# Shaping a minibinder against a LytTR-type domain

The target is a bacterial HTH LytTR-type domain-containing protein: MKITVEHVSVTENEVILRCPELDQEMLHILSLLRSGLQRLCVWNDEREVTLLTPDEMVYCESVDERTFVYAASTVYQTALSLAEVEGRYGETGCCRISKSAVVNLHHIRSLKSMPAGRIEAVLETGEKLLVSRHYAPLLRERLGL

The starting binder is a 74-residue minibinder: NNRILSVREMRDILDEEVYKIERGKELSPDQYAQIAALLNAFDREIEEAGEMAYDTFMPLLEEQLEKVRAIINQ

Predicted starting complex, target first:
Amino acid sequence: MKITVEHVSVTENEVILRCPELDQEMLHILSLLRSGLQRLCVWNDEREVTLLTPDEMVYCESVDERTFVYAASTVYQTALSLAEVEGRYGETGCCRISKSAVVNLHHIRSLKSMPAGRIEAVLETGEKLLVSRHYAPLLRERLGL
Amino acid sequence: NNRILSVREMRDILDEEVYKIERGKELSPDQYAQIAALLNAFDREIEEAGEMAYDTFMPLLEEQLEKVRAIINQ
């Protein structure tokens, strides 16, 4: 497969799929692209609805069966469970890190080892999250560590 | 409700509750070693006990959290 990147002046970034047929390989690539572009419906404390791209989600936290979605400077809620967030956005970078949290791997700045095989993830926002010992191997695998 | 907790559920709660005490603290290597020893010892107790009721587990957990607080504040 040939991948070409052009640095051109455009008002909106483009992805162009060129193929003789939309075969199984190309359908899989299209599915991955659609996953990455799939916006999450969220709302704020004033019930204003917003659509987030996967990259705008920094991490999610479950508290009392409510799912909070942390963006760069704003906290929202979503109707999805953590399991649904994990399943839907796993291919775009979301990874379960504890029973109560899912992180977007693209927003991790660094990792620090903690006692008993736990990890502290430091986010680009400066926030710190626990990776519990059960989920630490998954995180290392996803990051190639 | 006093539901039954599995070993995994108790371990997950332990990891999260201990981290809430550790977060934001600058700990020495010796403090980290003491916390690791505590976590490993309690983990063995959980494994030996197996499943236990929430109301039985939470007082035991609180005992461990007080030990962690003592280590951090020494």

The target site includes a polar stretch at Ser98–Ser100, a hydrophobic patch at Met114–Ala116, and two positive side chains, Arg118 and Arg133, the latter between Ser132 and His134. The binder meets it with its first and second helices. Throughout, residues numbered 98 or higher are the target's, and lower numbers are the binder's.

All structures and outcomes here are computed predictions, untested by experiment. Each candidate makes one replacement in the baseline, the best design so far.

## Around the target's arginines

Q: Is this binder improved by p.Glu22Leu, in the first helix?

A: It appears not; predicted binding hardly changes, and the baseline stays. Leucine keeps glutamate's contact with target Met114 and adds Pro115, but gives up the salt bridge to Arg118. Binder Asp15 and Asp43 both pair with that arginine instead, which may compensate.

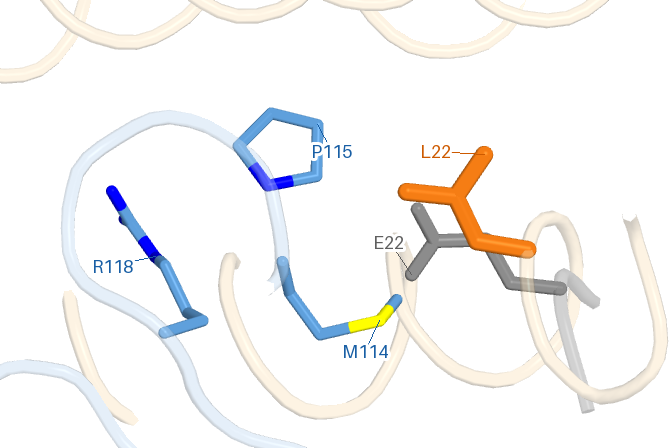
The p.Glu22Leu replacement, with the old side chain gray, the new one orange, and target Met114, Pro115 and Arg118 blue. These views use one predicted model apiece and draw its polar contacts as dashes; the text goes by what most predictions agree on, which may be fewer bonds.

Q: Suppose p.Asp43Ala is introduced into the second helix. What happens to binding?

A: It likely improves, and this candidate becomes the baseline. Alanine surrenders a salt bridge and only grazes target Arg133, but binder Asn40 now hydrogen-bonds to that arginine, and Tyr32 to target Ser113. These gains may outweigh the lost charge pair.

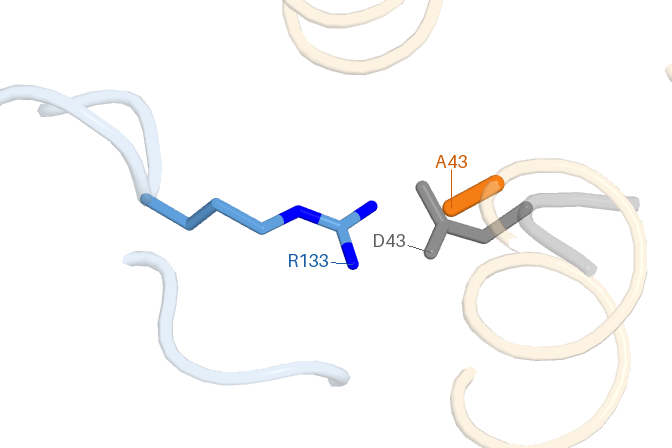
The p.Asp43Ala replacement beside target Arg133.

Q: Does the p.Arg11Asp candidate, altered in the first helix, bind more tightly than the baseline?

A: Yes, it is predicted to, and the replacement is carried forward. Arg11 holds a positive charge near target Arg133. Aspartate removes that repulsion and rests against His134 with a hydrogen bond, and either effect could help.

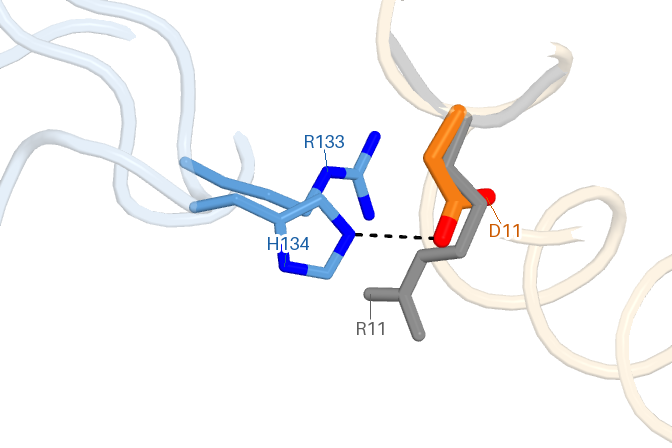
The p.Arg11Asp replacement beside target Arg133 and His134.

## The serines and the hydrophobic patch

Q: Does p.Glu16Gln, in the first helix, raise, lower or preserve binding?

A: It raises predicted binding and joins the baseline. Glutamate hydrogen-bonds to target Ser98 and Ser100. Glutamine, whose amide can donate hydrogen bonds as well as accept them, turns to Ser132 and the Leu130 backbone. Binder Asp12 gains contacts with Ser98, Lys99 and Ser132, suggesting that the two residues now share this polar surface better.

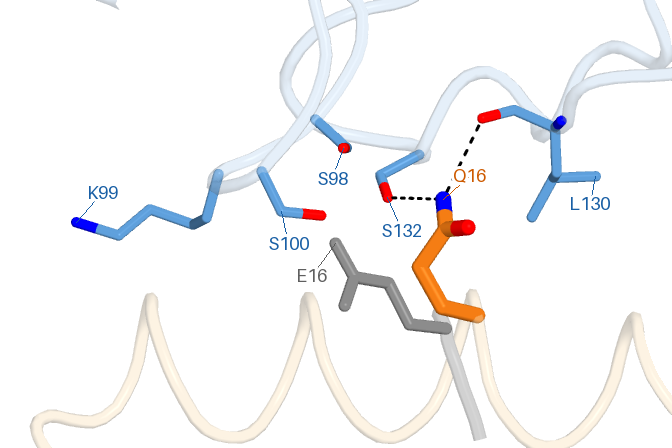
The p.Glu16Gln replacement among target Ser98, Lys99, Ser100, Leu130 and Ser132.

Q: So if we introduce p.Ala43Tyr, does binding go down?

A: No, it is expected to hold steady, and alanine stays. The larger ring reaches target Ala116 and Arg133, while binder Asp11 trades His134 for a salt bridge to Arg133. The exchanges seem to cancel.

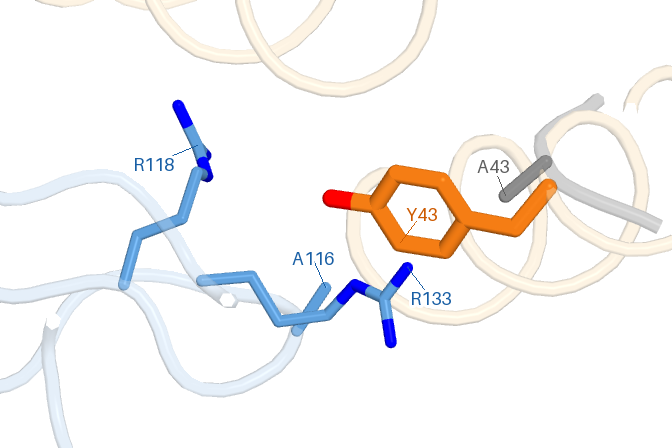
The p.Ala43Tyr replacement beside target Ala116, Arg118 and Arg133.

Q: What happens when the present baseline carries p.Glu22Leu?

A: Binding probably deteriorates sharply, so glutamate stays. Leucine again touches target Met114 and Pro115 and forfeits the Arg118 salt bridge, but now binder Asp12 also loses its hydrogen bonds. Asp43 is no longer there to help Asp15 pair with Arg118, which may matter, although the baseline has changed at three positions. A replacement tolerated in one background can be costly in another.

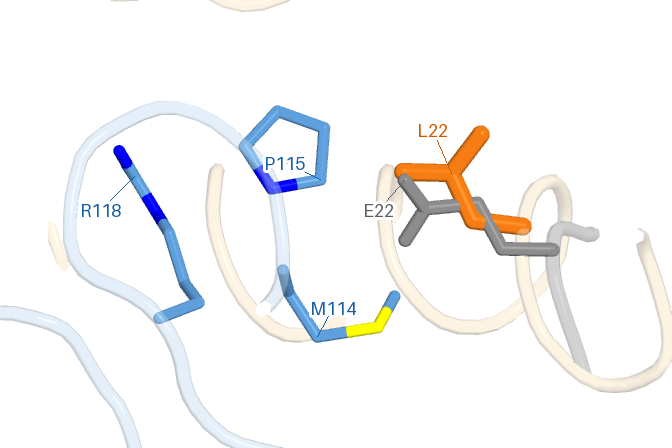
The p.Glu22Leu replacement beside target Met114, Pro115 and Arg118.

Q: Is the binder improved by p.Asp12Tyr, in the first helix?

A: It appears not; modelled binding worsens, and aspartate stays. Tyrosine lies along target Ser98–Ser100 and hydrogen-bonds to Ser100, giving up aspartate's bonds to Ser132 and the Lys99 backbone. Binder Gln16 also loses Leu130 and Ser132, perhaps displaced by the bulky ring.

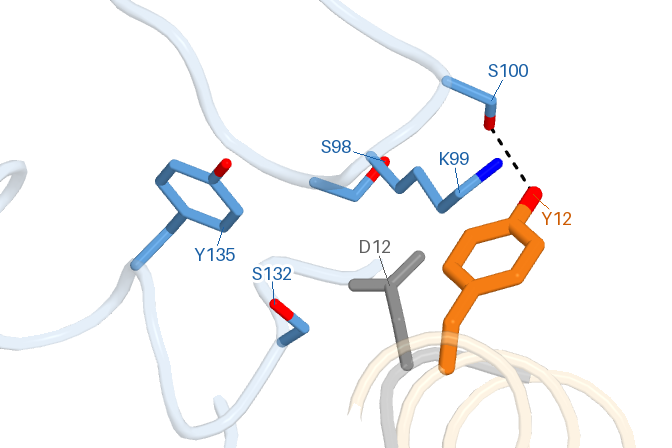
The p.Asp12Tyr replacement among target Ser98, Lys99, Ser100, Ser132 and Tyr135.

Q: Suppose the first helix takes p.Val18Tyr. How does binding respond?

A: It probably weakens greatly, so valine stays. Valine only brushes target Arg118, whereas tyrosine reaches Met114 and Pro115. Meanwhile binder Asp11 leaves His134 and Asp12 leaves Ser98. Despite new salt bridges elsewhere, fitting the ring in may shift the helix unfavorably.

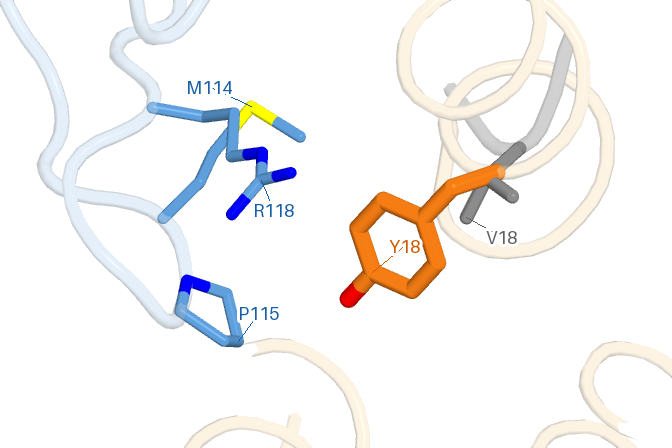
The p.Val18Tyr replacement beside target Met114, Pro115 and Arg118.

Q: Does the p.Gln16Asn candidate bind more tightly than the baseline?

A: No; predicted binding is weaker, and glutamine stays. Asparagine offers the same amide on a chain one carbon shorter, and the hydrogen bonds to target Leu130 and Ser132 disappear. Position 16 seems to need reach as well as an amide.

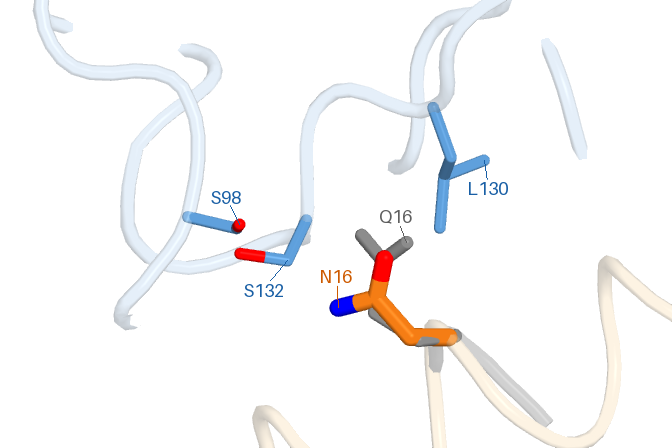
The p.Gln16Asn replacement beside target Ser98, Leu130 and Ser132.

## The ends of the first helix and the adjoining loop

Q: Does p.Glu22Pro raise, lower or preserve binding?

A: It lowers predicted binding severely and is set aside. No reliable bound arrangement emerges, so there are no new contacts to interpret. Proline cannot replace glutamate's salt bridge to target Arg118 and may also distort the helix.

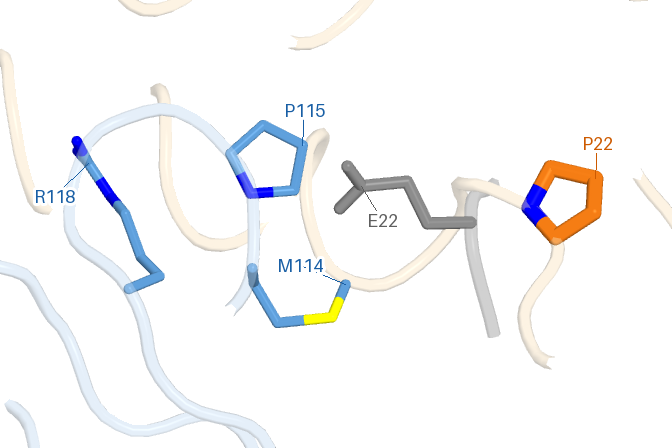
The p.Glu22Pro replacement with target Met114, Pro115 and Arg118.

Q: If we put p.Arg23Lys in the loop, does binding drop?

A: No, it likely holds steady, and the baseline stands. Arginine has no lasting target contact, while lysine hydrogen-bonds to the backbone of target Lys128. This extra bond apparently adds little.

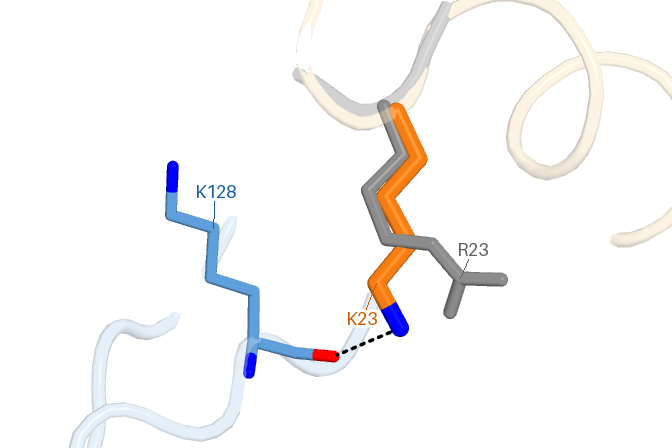
The p.Arg23Lys replacement beside target Lys128.

Q: What happens to binding when the binder carries p.Glu22Trp?

A: It probably deteriorates greatly, and the candidate is dropped. Tryptophan lies against target Met114 and Pro115, but glutamate's Arg118 salt bridge goes, as do binder Asp12's hydrogen bonds. More hydrophobic surface seems a poor substitute for the charge.

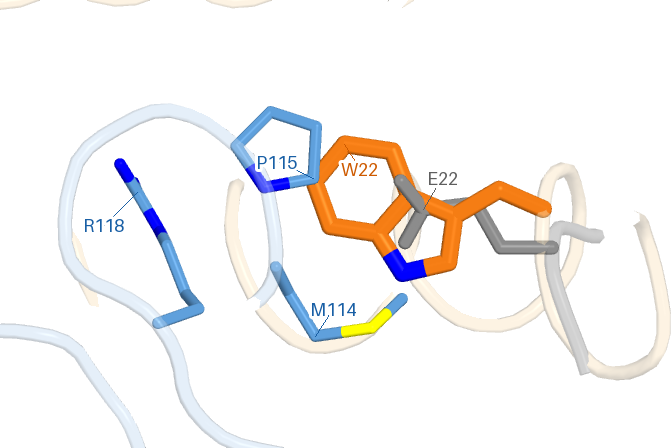
The p.Glu22Trp replacement beside target Met114, Pro115 and Arg118.

Q: Is the binder improved by p.Arg8Asn, early in the first helix?

A: It appears not; computed binding is about the same, so arginine stays. In this baseline Arg8 only skims target His134 and Tyr135, and asparagine only skims Lys99. Neither seems to contribute much.

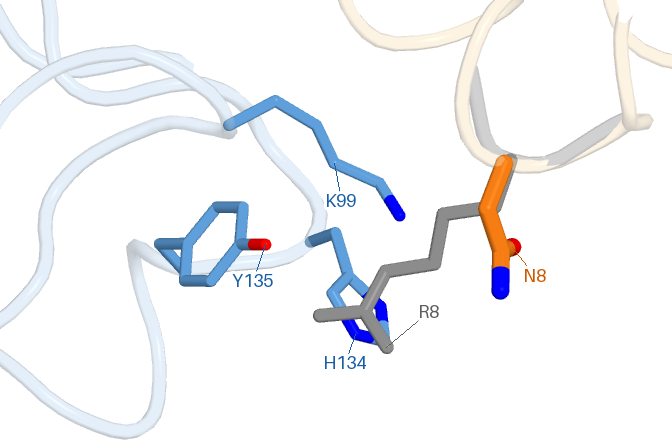
The p.Arg8Asn replacement with target Lys99, His134 and Tyr135.

## From target Arg133 across to Pro115

Q: Suppose p.Asp15Glu is introduced midway along the first helix. What becomes of binding?

A: It probably weakens, and aspartate stays. Glutamate preserves the salt bridge and backbone hydrogen bond to target Arg133, but the backbone hydrogen bond with Arg118 is lost. Binder Glu22 also leaves Met114, and Leu27 leaves Pro115, suggesting that the added length unsettles the fit.

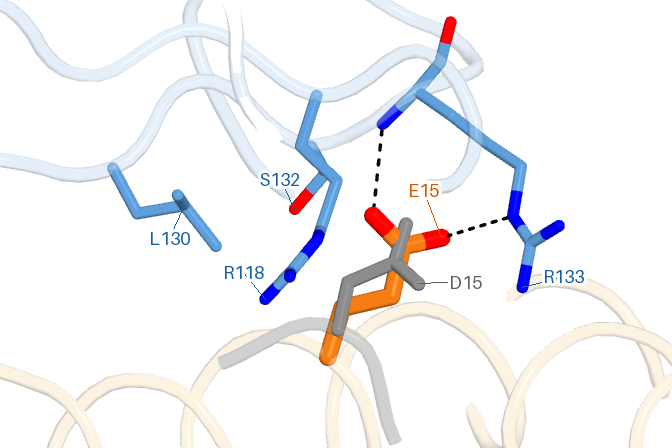
The p.Asp15Glu replacement among target Arg118, Leu130, Ser132 and Arg133.

Q: Does the p.Asp15Asn candidate bind more tightly than the baseline?

A: No; it is modelled as weaker and is not kept. Asparagine matches aspartate's size and retains both backbone hydrogen bonds, but cannot form the salt bridge to target Arg133. Together, the two candidates suggest that position 15 needs both charge and a short side chain.

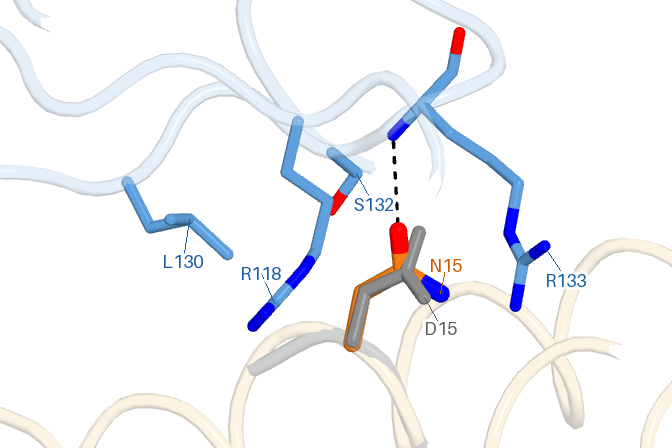
The p.Asp15Asn replacement among target Arg118, Leu130, Ser132 and Arg133.

Q: Does p.Glu22Val raise, lower or preserve binding?

A: It lowers predicted binding steeply, so the baseline stands. Short, branched valine scarcely reaches target Met114 and cannot pair with Arg118. Binder Asp15 picks up a salt bridge to that arginine, apparently without making up the loss.

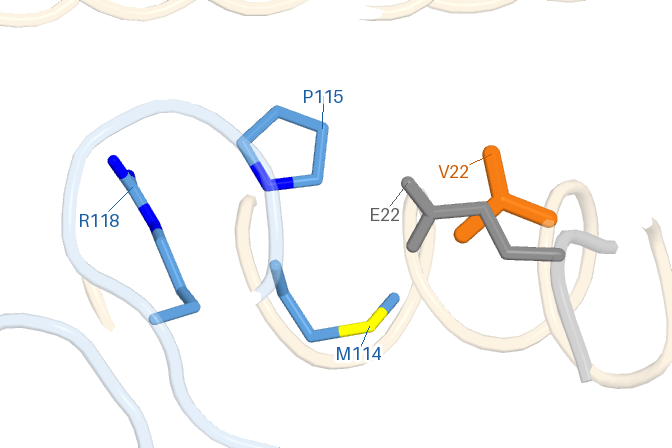
The p.Glu22Val replacement beside target Met114, Pro115 and Arg118.

Q: So if we introduce p.Tyr32Arg in the second helix, does binding go down?

A: No, it is expected to stay level, and tyrosine remains. Arginine loses tyrosine's contacts with target Met114 but still leans on Pro115 and hydrogen-bonds to Ser113, through that residue's backbone. Its long stem and polar tip may do much of tyrosine's job.

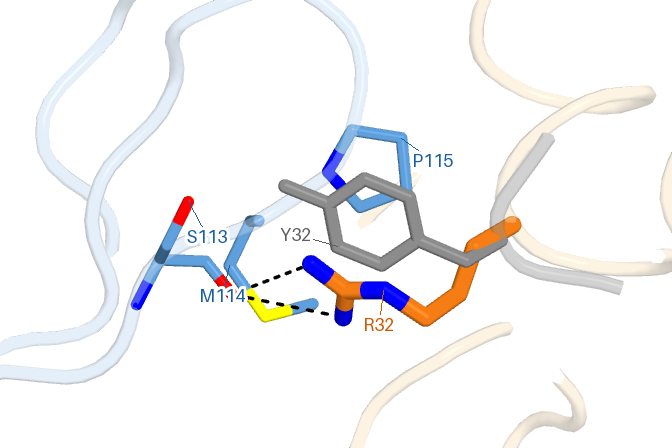
The p.Tyr32Arg replacement beside target Ser113, Met114 and Pro115.

Q: What happens to binding with p.Glu22Thr?

A: It probably falls sharply, and glutamate stays. Like valine, threonine hardly meets target Met114 and lacks the Arg118 salt bridge. Binder Asp12 also loses its hydrogen bonds. A small polar group seems unable to replace a long, charged one.

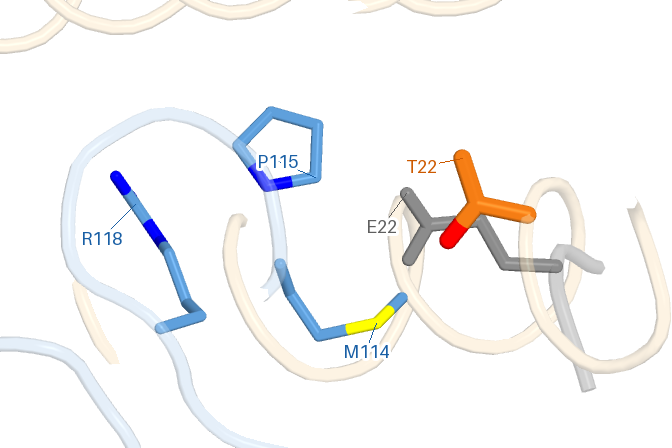
The p.Glu22Thr replacement beside target Met114, Pro115 and Arg118.

## The whole interface

The best design combines p.Arg11Asp, p.Glu16Gln and p.Asp43Ala. Its interface is modelled with confidence, and it is predicted to bind far better than the start.

Its sequence is: NNRILSVREMDDILDQEVYKIERGKELSPDQYAQIAALLNAFAREIEEAGEMAYDTFMPLLEEQLEKVRAIINQ

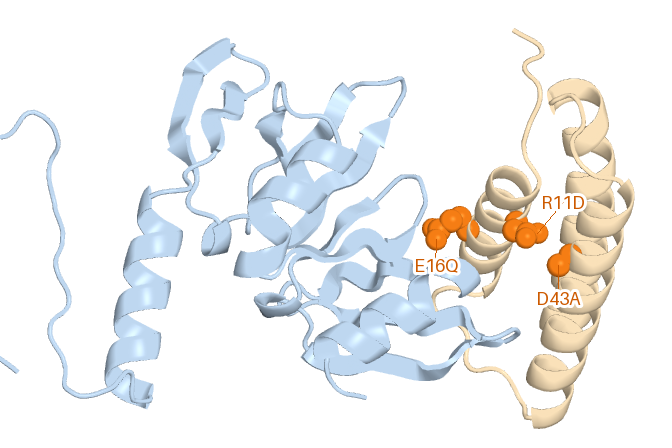
The final complex, with the target pale blue, the binder pale orange, and side chains that differ from the start as orange spheres.

The predictions favor an acidic first helix facing the target's arginines. On the binder, that means aspartate rather than arginine at 11, near target Arg133 and His134; a short acid at 15, paired with Arg133; and glutamate at 22, spanning Met114 and Arg118. They also favor compact Asp12 and the longer amide of Gln16, which bond to target Ser132 and nearby backbone.

Binder Tyr19, Leu27, Ile35, Ala36 and Leu39 cover the target's hydrophobic patch, although no candidate tests them. Position 32 accepts tyrosine or arginine, position 43 does well with alanine or tyrosine, and the replacements at 8 and 23 make little difference.

The predictions argue against bulky rings at 12 and 18, a shorter amide at 16, a longer or neutral residue at 15 and, in this final background, giving up glutamate at 22.